Mutations in a minibinder modelled against a Bacillota DNA alkylation repair enzyme

The surface covered by the binder on this DNA alkylation repair enzyme from Bacillota ran from a loop near the N terminus, across a helix rich in aromatic residues, to a patch bearing lysine and arginine side chains. The binder was a 64-residue minibinder that presented two helices to this surface. All structures and effects on binding were computational predictions, and none was measured.

Target sequence: MNDDNLVERIADKNFNVNEFVKAVLDDENIRGEVIKQLLTNNDIMVYYHCYYIISKASEKKPELFYKYWNNFVSLLEHKNSYHRNIGLTIIANLTKIDEDNLFSSIFQKYIEHFNDDKFMTAQCFVQSMKKVIRNKKQYEKKIIDLLLDIDKICTYREKQKELLKSDIIEVLDEVYKSTKYKDIIVEFIRKQCNSLSPKTKKKARFFLAKHDL

Starting binder sequence: MERSEDELEEELEELEEAMQKLFEEYYKLLEQGGGDKEKIDKVYRKFMKLMQRYERLEKEMERQ

The predicted pose of the binder on its target:
Amino acid sequence: MNDDNLVERIADKNFNVNEFVKAVLDDENIRGEVIKQLLTNNDIMVYYHCYYIISKASEKKPELFYKYWNNFVSLLEHKNSYHRNIGLTIIANLTKIDEDNLFSSIFQKYIEHFNDDKFMTAQCFVQSMKKVIRNKKQYEKKIIDLLLDIDKICTYREKQKELLKSDIIEVLDEVYKSTKYKDIIVEFIRKQCNSLSPKTKKKARFFLAKHDL
Amino acid sequence: MERSEDELEEELEELEEAMQKLFEEYYKLLEQGGGDKEKIDKVYRKFMKLMQRYERLEKEMERQ
Repeated sequence: MNDDNLVERIADKNFNVNEFVKAVLDDENIRGEVIKQLLTNNDIMVYYHCYYIISKASEKKPELFYKYWNNFVSLLEHKNSYHRNIGLTIIANLTKIDEDNLFSSIFQKYIEHFNDDKFMTAQCFVQSMKKVIRNKKQYEKKIIDLLLDIDKICTYREKQKELLKSDIIEVLDEVYKSTKYKDIIVEFIRKQCNSLSPKTKKKARFFLAKHDL
Repeated sequence: MERSEDELEEELEELEEAMQKLFEEYYKLLEQGGGDKEKIDKVYRKFMKLMQRYERLEKEMERQ
């Protein structure tokens, strides 16, 4: 893979996702250029393709992307919700190897996206908490308390908040077997059996059955 | 008929959800090797149509 027409190849509606993921993992120069396009190209078909490549690659080898931490943090303040989603997702991947504990300085900024201006970014935030709660056990209680307080914290419409609770249940399931906060989790889950959201009701009932509750 | 700000917001949110689902389907097809080019093209065209509608509504909301 060469650099001469990288942007054109990435923008192709049939671009080879697996080839680019491999190239980014194997070649520092291609990795840097894809990250540059992710951060600076305004064409959604370019930056979102770059995001997909980097998201997949950073799940596999997060250590290759840690030096770009500050660049991904800058996306959390972006005007465009797709870029905020990108920042949330990639930072969550990097928490697996955040040995310098850089996450601590941005924790408050990160969790503010629970009430992001865009509901789809709040969904992305909650989905990202699966990795963060697993990788950053020092924040386990804070994250649980935050997510259980959705009705106070989030200003979305009732239907949206009830739907978002389905993602919260998935995060709680991530830690349920090992957590010492089982009682408050179960209390929350039992309430969701009466949710206005059919998806949330189904997940709540499945959670209780899965854990013999 | 002009729609209220609340109705425009709801439509924008519905478009965002539909666009996200189409993106997920699109990347899944590409990960499978991209062999079904006709389906990829159909999903891509649907996404582009929704994006155009989203941009028009977003501009309409800014004027209000």

Each variant was made from, and compared with, the current lead, initially the starting binder. Mutations always refer to the binder.

The first variant combined Glu10Gln and Leu30Trp in helix 1. Glu10 had rested against target Arg157, and Leu30 against target Asn14, Phe15 and Val17. The modelled interface deteriorated, and the binder could not be placed reliably. The indole may have been too large for the leucine site, although the lost negative charge could also have mattered.

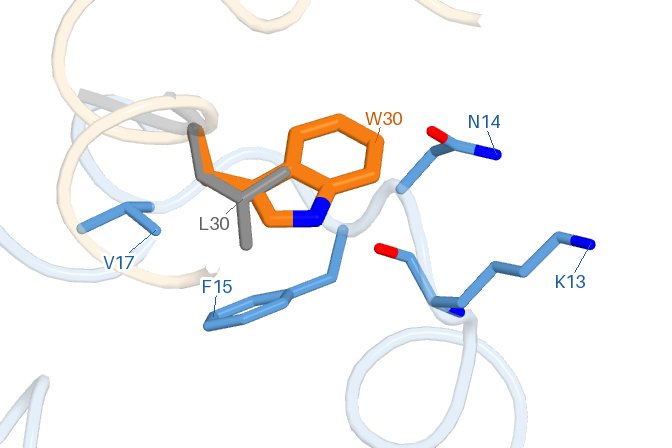
Leu30Trp laid onto the earlier pose near target Asn14, Phe15 and Val17, with the old side chain gray, the new one orange and target residues blue. The close-ups each come from a single predicted structure, whose polar contacts are dashed; some don't hold up in repeat predictions, and the text doesn't count them.

Leu30Asn alone changed the same leucine, which lay against target Asn14, Phe15 and Val17. A large deterioration of the modelled interface followed, with no dependable pose. Asparagine is close to leucine in size but polar, so the site probably required a hydrophobic side chain.

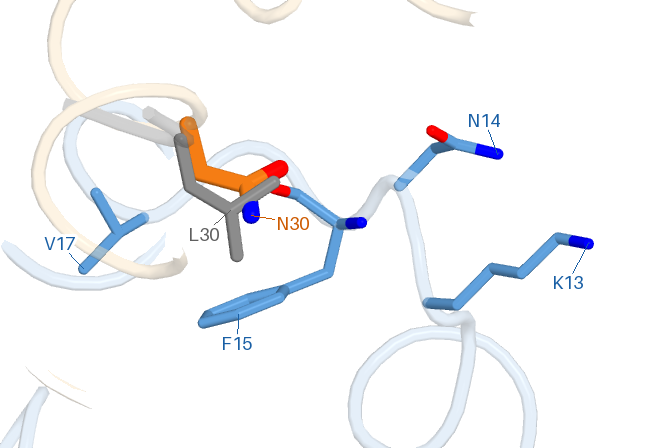
Leu30Asn beside target Asn14, Phe15 and Val17.

Tyr26Glu in helix 1 was paired with Ile40Thr in helix 2. Tyr26 had contacted target Lys13, Met45 and His49, hydrogen bonding to His49 and the Lys13 backbone, while Ile40 only grazed target Lys13 and Asn14. The modelled interface deteriorated. Glu26 hydrogen bonded to target His49 and Tyr52, and Thr40 to target Asn14, but these bonds apparently did not make up for the ring's contacts with Lys13 and Met45.

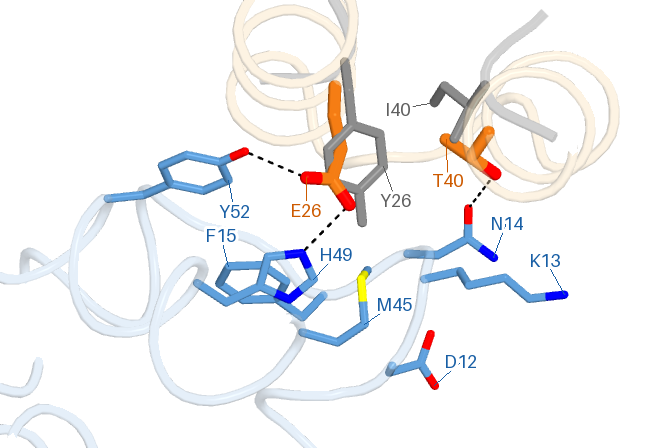
Tyr26Glu and Ile40Thr with target Lys13, Asn14, Met45, His49 and Tyr52.

Glu31Met replaced a helix 1 residue that touched and hydrogen bonded to target Tyr52, formed a salt bridge with target Lys56 and bonded through its backbone to target Asn18. This caused the modelled interface to deteriorate. Met31 lay against Val17 and Lys56 without those polar bonds, and binder Tyr27 lost its packing with target Phe15, Tyr48 and His49. The carboxylate may have helped to seat this end of the helix.

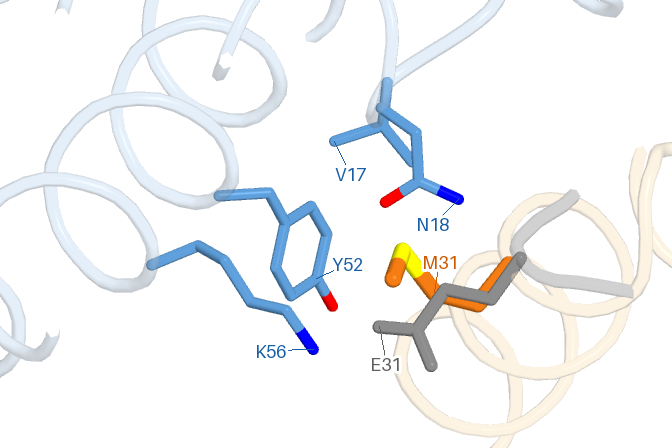
Glu31Met among target Val17, Asn18, Tyr52 and Lys56.

Tyr27Asp was tested with Asp41Trp. Tyr27, in helix 1, had nestled among target Phe15, Tyr48, His49 and Tyr52, hydrogen bonding to His49, and Asp41, in helix 2, had formed a salt bridge with target Lys13. The modelled interface deteriorated sharply, and the binder's position became uncertain. Either putting a charge in an aromatic pocket or removing the salt bridge could have been responsible.

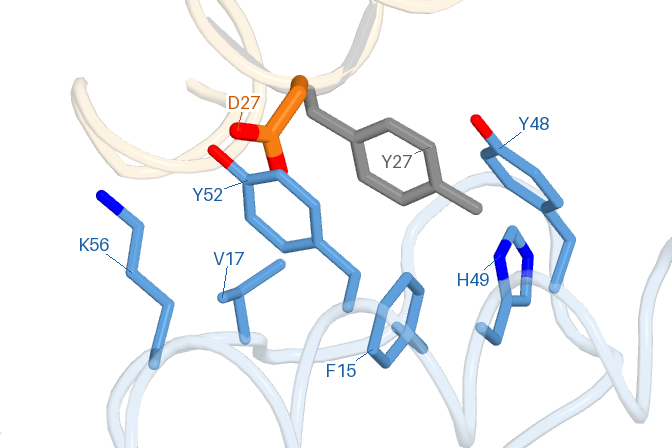
Tyr27Asp laid onto the earlier pose, with target Phe15, Tyr48, His49 and Tyr52.

Glu17Asp and Leu30Phe altered a helix 1 residue with no consistent target contact and the leucine beside target Asn14, Phe15 and Val17. The pair left the modelled interface much poorer, without a credible pose. A poor fit of the rigid ring was the likelier cause, though aspartate could also have destabilized the helix.

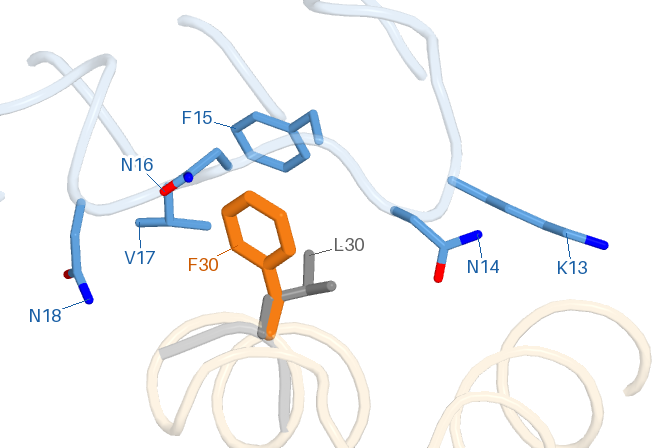
Leu30Phe superposed on the earlier pose near target Asn14, Phe15 and Val17.

Tyr26Asn was combined with Lys37Tyr. The tyrosine had spanned target Lys13, Met45 and His49, whereas Lys37, in helix 2, only brushed target Asn14. The modelled interface deteriorated greatly, and no reliable placement emerged. Asparagine, like glutamate, presumably could not supply the ring's reach and surface, but an effect of Tyr37 was not excluded.

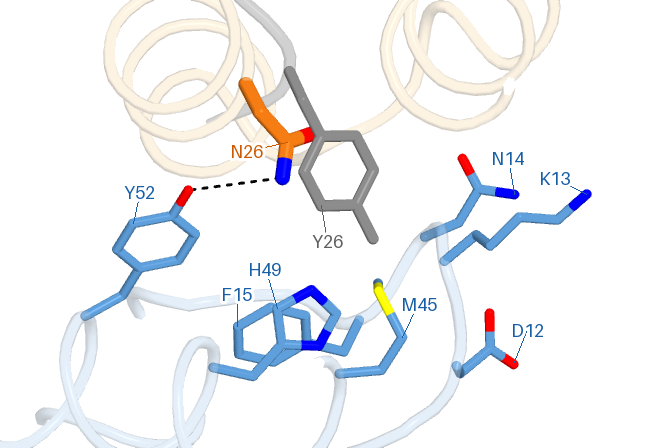
Tyr26Asn with target Lys13, Met45 and His49.

Glu13Thr and Tyr44Phe came next. Glu13, in helix 1, had formed a salt bridge with target Arg157 and a hydrogen bond with target Gln160, and Tyr44, in helix 2, had leaned on target Lys13 and Met45. The result was a deterioration of the modelled interface. Phe44 kept both contacts, while Thr13 retained the Gln160 bond and touched target Phe119. Binder Glu9 took over the pairing with Arg157, but binder Glu16 lost its bridge to target Lys118. The missing charge at position 13 was a plausible cause, though it was not isolated.

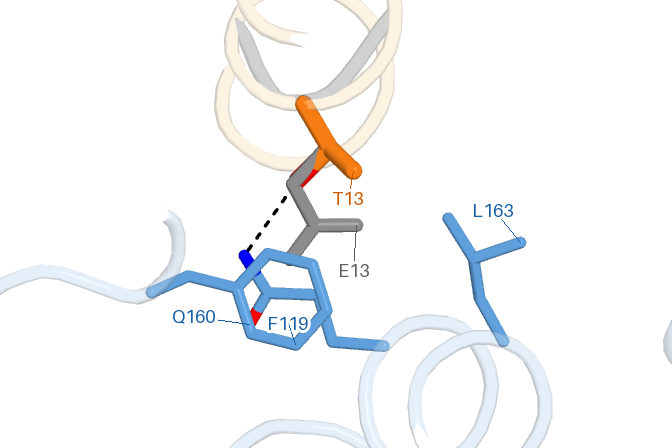
Glu13Thr with target Phe119 and Gln160, the old binder laid onto the new pose.

Phe23Pro and Glu31Asp both lay in helix 1, where Phe23 had covered target Ile44 and Tyr48, and Glu31 had engaged target Asn18, Tyr52 and Lys56. The modelled interface deteriorated markedly, leaving the binding mode unresolved. Proline removed a ring and probably distorted the helix, and the shorter acid may have fallen short of its partners.

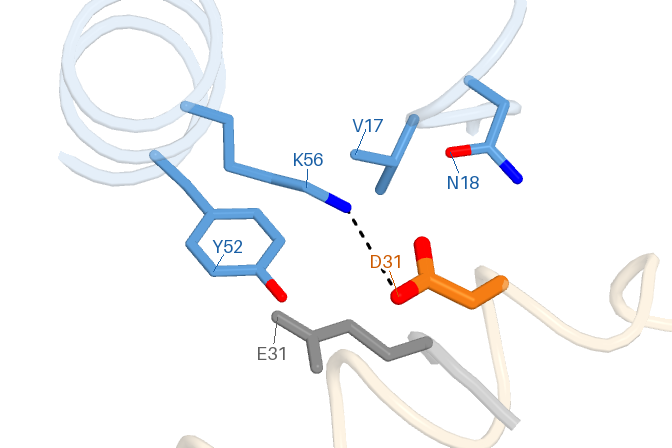
Glu31Asp near target Asn18, Tyr52 and Lys56.

Glu13Asp was introduced with Glu16His, a turn further along helix 1. Glu13 had engaged target Arg157 and Gln160, and Glu16 had formed a salt bridge with target Lys118 and touched target Met120. The modelled interface improved, and this variant became the current lead. Asp13 preserved the salt bridge and hydrogen bond, His16 settled against target Tyr82 and Met120, and binder Glu9 paired with Arg157. A ring may have suited the Tyr82 and Met120 surface better than a carboxylate did, though the two mutations were not separated.

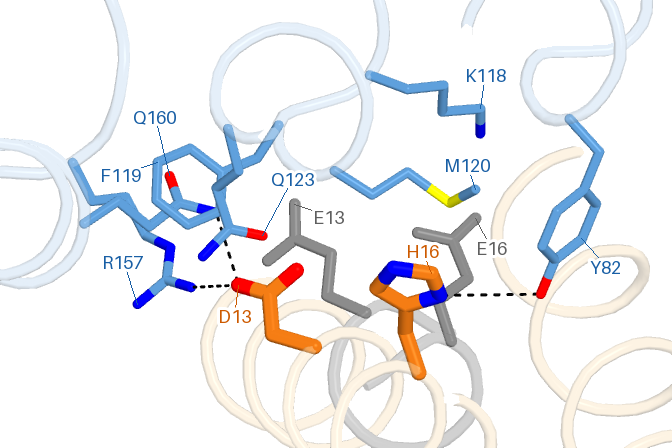
Glu13Asp and Glu16His with target Tyr82, Lys118, Met120, Arg157 and Gln160.

Glu10Arg and Asp41Leu replaced acids that, in the current lead, formed salt bridges with target Lys159 and Lys13, respectively. Together they made the modelled interface deteriorate severely, and no trustworthy pose was found. Both ion pairs were precluded, and Arg10 would be expected to repel the basic patch it faced.

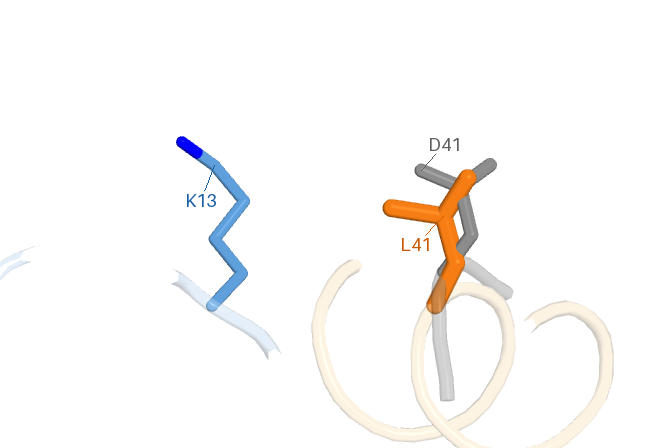
Asp41Leu opposite target Lys13.

Glu31Leu changed a residue that now touched target Val17 and Tyr52, with hydrogen bonds to Tyr52 and, through its backbone, to target Asn18. The modelled interface deteriorated steeply, and the binder had no well-defined position. Leucine could not bond to the tyrosine hydroxyl, and its branched shape may have fitted less easily than flexible methionine.

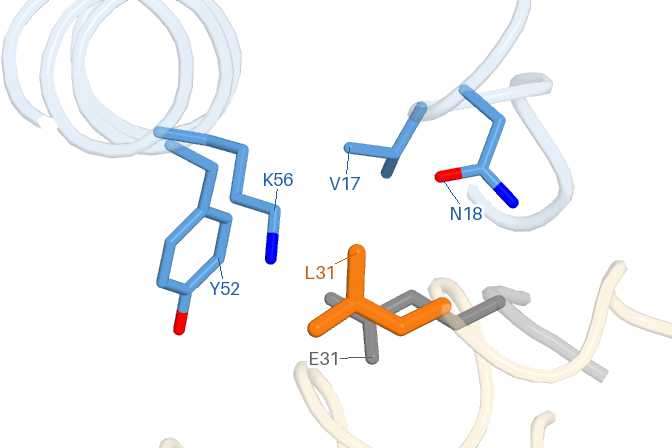
Glu31Leu with target Val17, Asn18, Tyr52 and Lys56.

Glu31Ala shortened the same side chain beside target Val17 and Tyr52. Here the modelled interface deteriorated, though less than with leucine. Ala31 kept only the backbone bond to target Asn18, and binder Tyr27 lost contact with target Tyr48. Alanine added no bulk, so the loss of glutamate's own interactions seemed costly in itself.

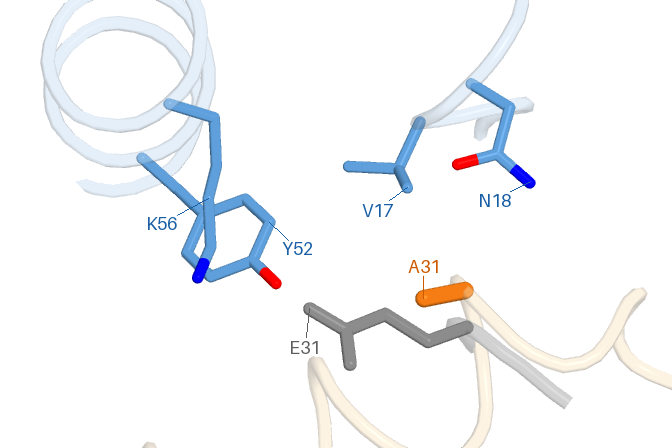
Glu31Ala with target Val17, Asn18, Tyr52 and Lys56.

Phe23Thr was combined with Glu31Leu, replacing the ring against target Tyr48 and the acid bonded to target Tyr52. Deterioration of the modelled interface was large, and the pose was indeterminate. Since Glu31Leu had done this by itself, the variant said little about threonine at position 23.

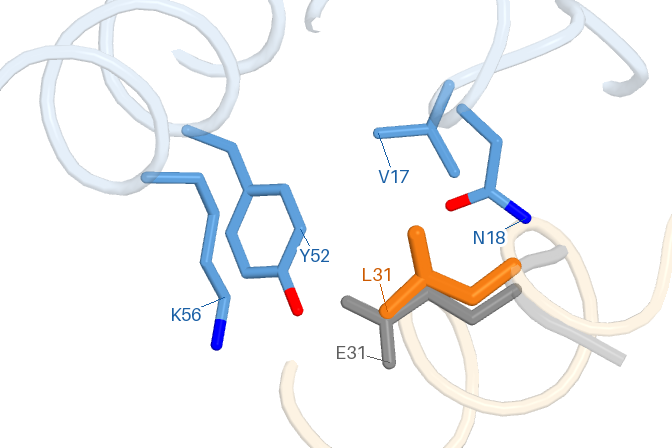
Glu31Leu laid onto the earlier pose, near target Val17, Asn18, Tyr52 and Lys56.

Met51Tyr changed a helix 2 residue that rested on target Ile44. With this single mutation the modelled interface improved, and the variant became the current lead. Tyr51 kept the Ile44 contact, and binder Asp13, Met19 and Met48 gained contacts with target Phe119, Tyr82 and Met45, respectively. The larger, stiffer side chain may have settled both helices more closely onto the target.

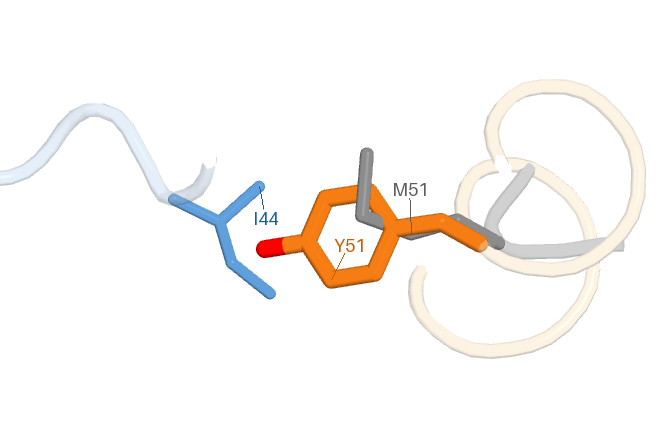
Met51Tyr beside target Ile44.

His16Thr replaced the imidazole that lay against target Tyr82 and Met120 and now also hydrogen bonded to Tyr82. The modelled interface deteriorated. Thr16 reached only Met120, and binder Asp13 lost its contact with target Phe119. Threonine, like the original glutamate, did not engage Tyr82, suggesting that this interaction underlay the value of histidine.

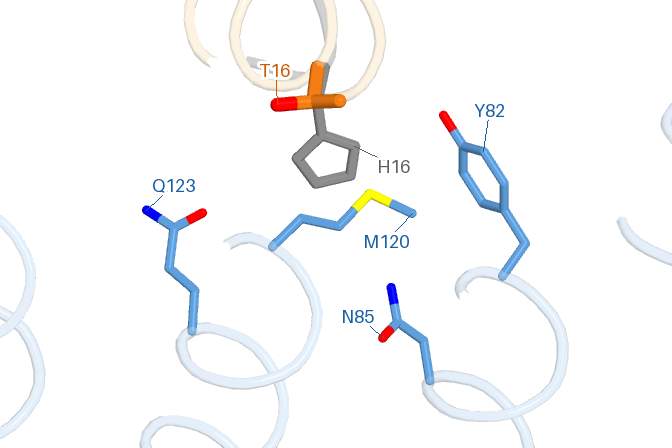
His16Thr near target Tyr82 and Met120.

Tyr27Phe was paired with Tyr54Ala. Tyr27 had sat among target Phe15, Tyr48, His49 and Tyr52, hydrogen bonding to His49, and Tyr54, in helix 2, had touched target Tyr82. An improvement in the modelled interface made this variant the current lead. Phe27 contacted target Phe15, Val17, His49 and Tyr52, while Ala54 scarcely reached Tyr82. Binder Phe23 gained contacts with target Tyr51 and Tyr52, and binder Phe47 with target Tyr48, although Phe23 left target Met45 and Glu31 lost a salt bridge to target Lys56. Trimming the two side chains may have let the aromatic residues repack, but neither mutation could be credited alone.

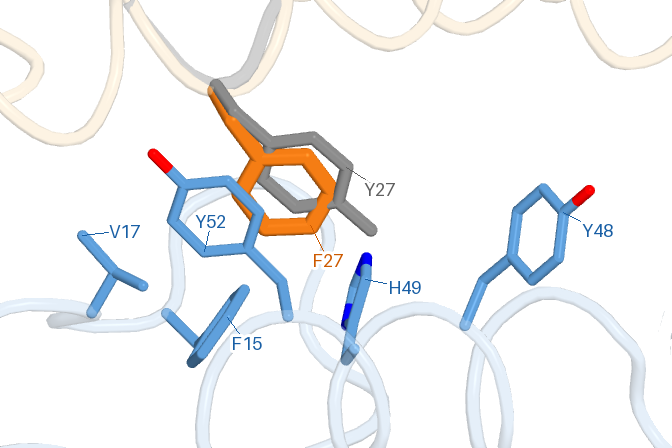
Tyr27Phe among target Phe15, Val17, Tyr48, His49 and Tyr52.

This last variant was the best overall, carrying Glu13Asp, Glu16His, Tyr27Phe, Met51Tyr and Tyr54Ala. Its interface was predicted with confidence and was greatly improved over that of the starting binder.

Final binder sequence: MERSEDELEEELDELHEAMQKLFEEYFKLLEQGGGDKEKIDKVYRKFMKLYQRAERLEKEMERQ

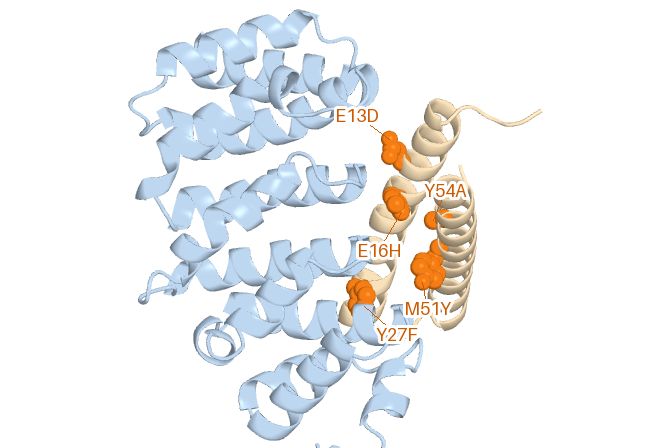
The final complex, with the target pale blue, the binder pale orange and side chains that differ from the start as orange spheres.

The predictions favored an aromatic and hydrophobic center. Binder Phe23 and Phe27 met the target's aromatic helix around Tyr48, His49 and Tyr52, and the hydroxyl at position 27 appeared dispensable. Binder Tyr26 linked target Lys13, Met45 and His49, and Leu30 fitted against target Asn14, Phe15 and Val17. From helix 2, Tyr44, Phe47, Met48 and Tyr51 covered target Ile44 and Met45, with tyrosine preferred to methionine at position 51.

Around this center, the predictions favored acids at binder positions 9, 10 and 13 facing target Arg157 and Lys159, and at position 41 facing target Lys13. They also favored histidine at position 16 for target Tyr82, and glutamate at position 31 for its hydrogen bond to target Tyr52. The clearest changes to avoid, each tested alone, were asparagine at position 30, threonine at 16, and methionine, alanine or especially leucine at 31. Rings at position 30, smaller polar residues at 23, 26 or 27, proline within helix 1 and removal of the acids at 10, 13 or 41 were also disfavored, but only on the evidence of paired mutations.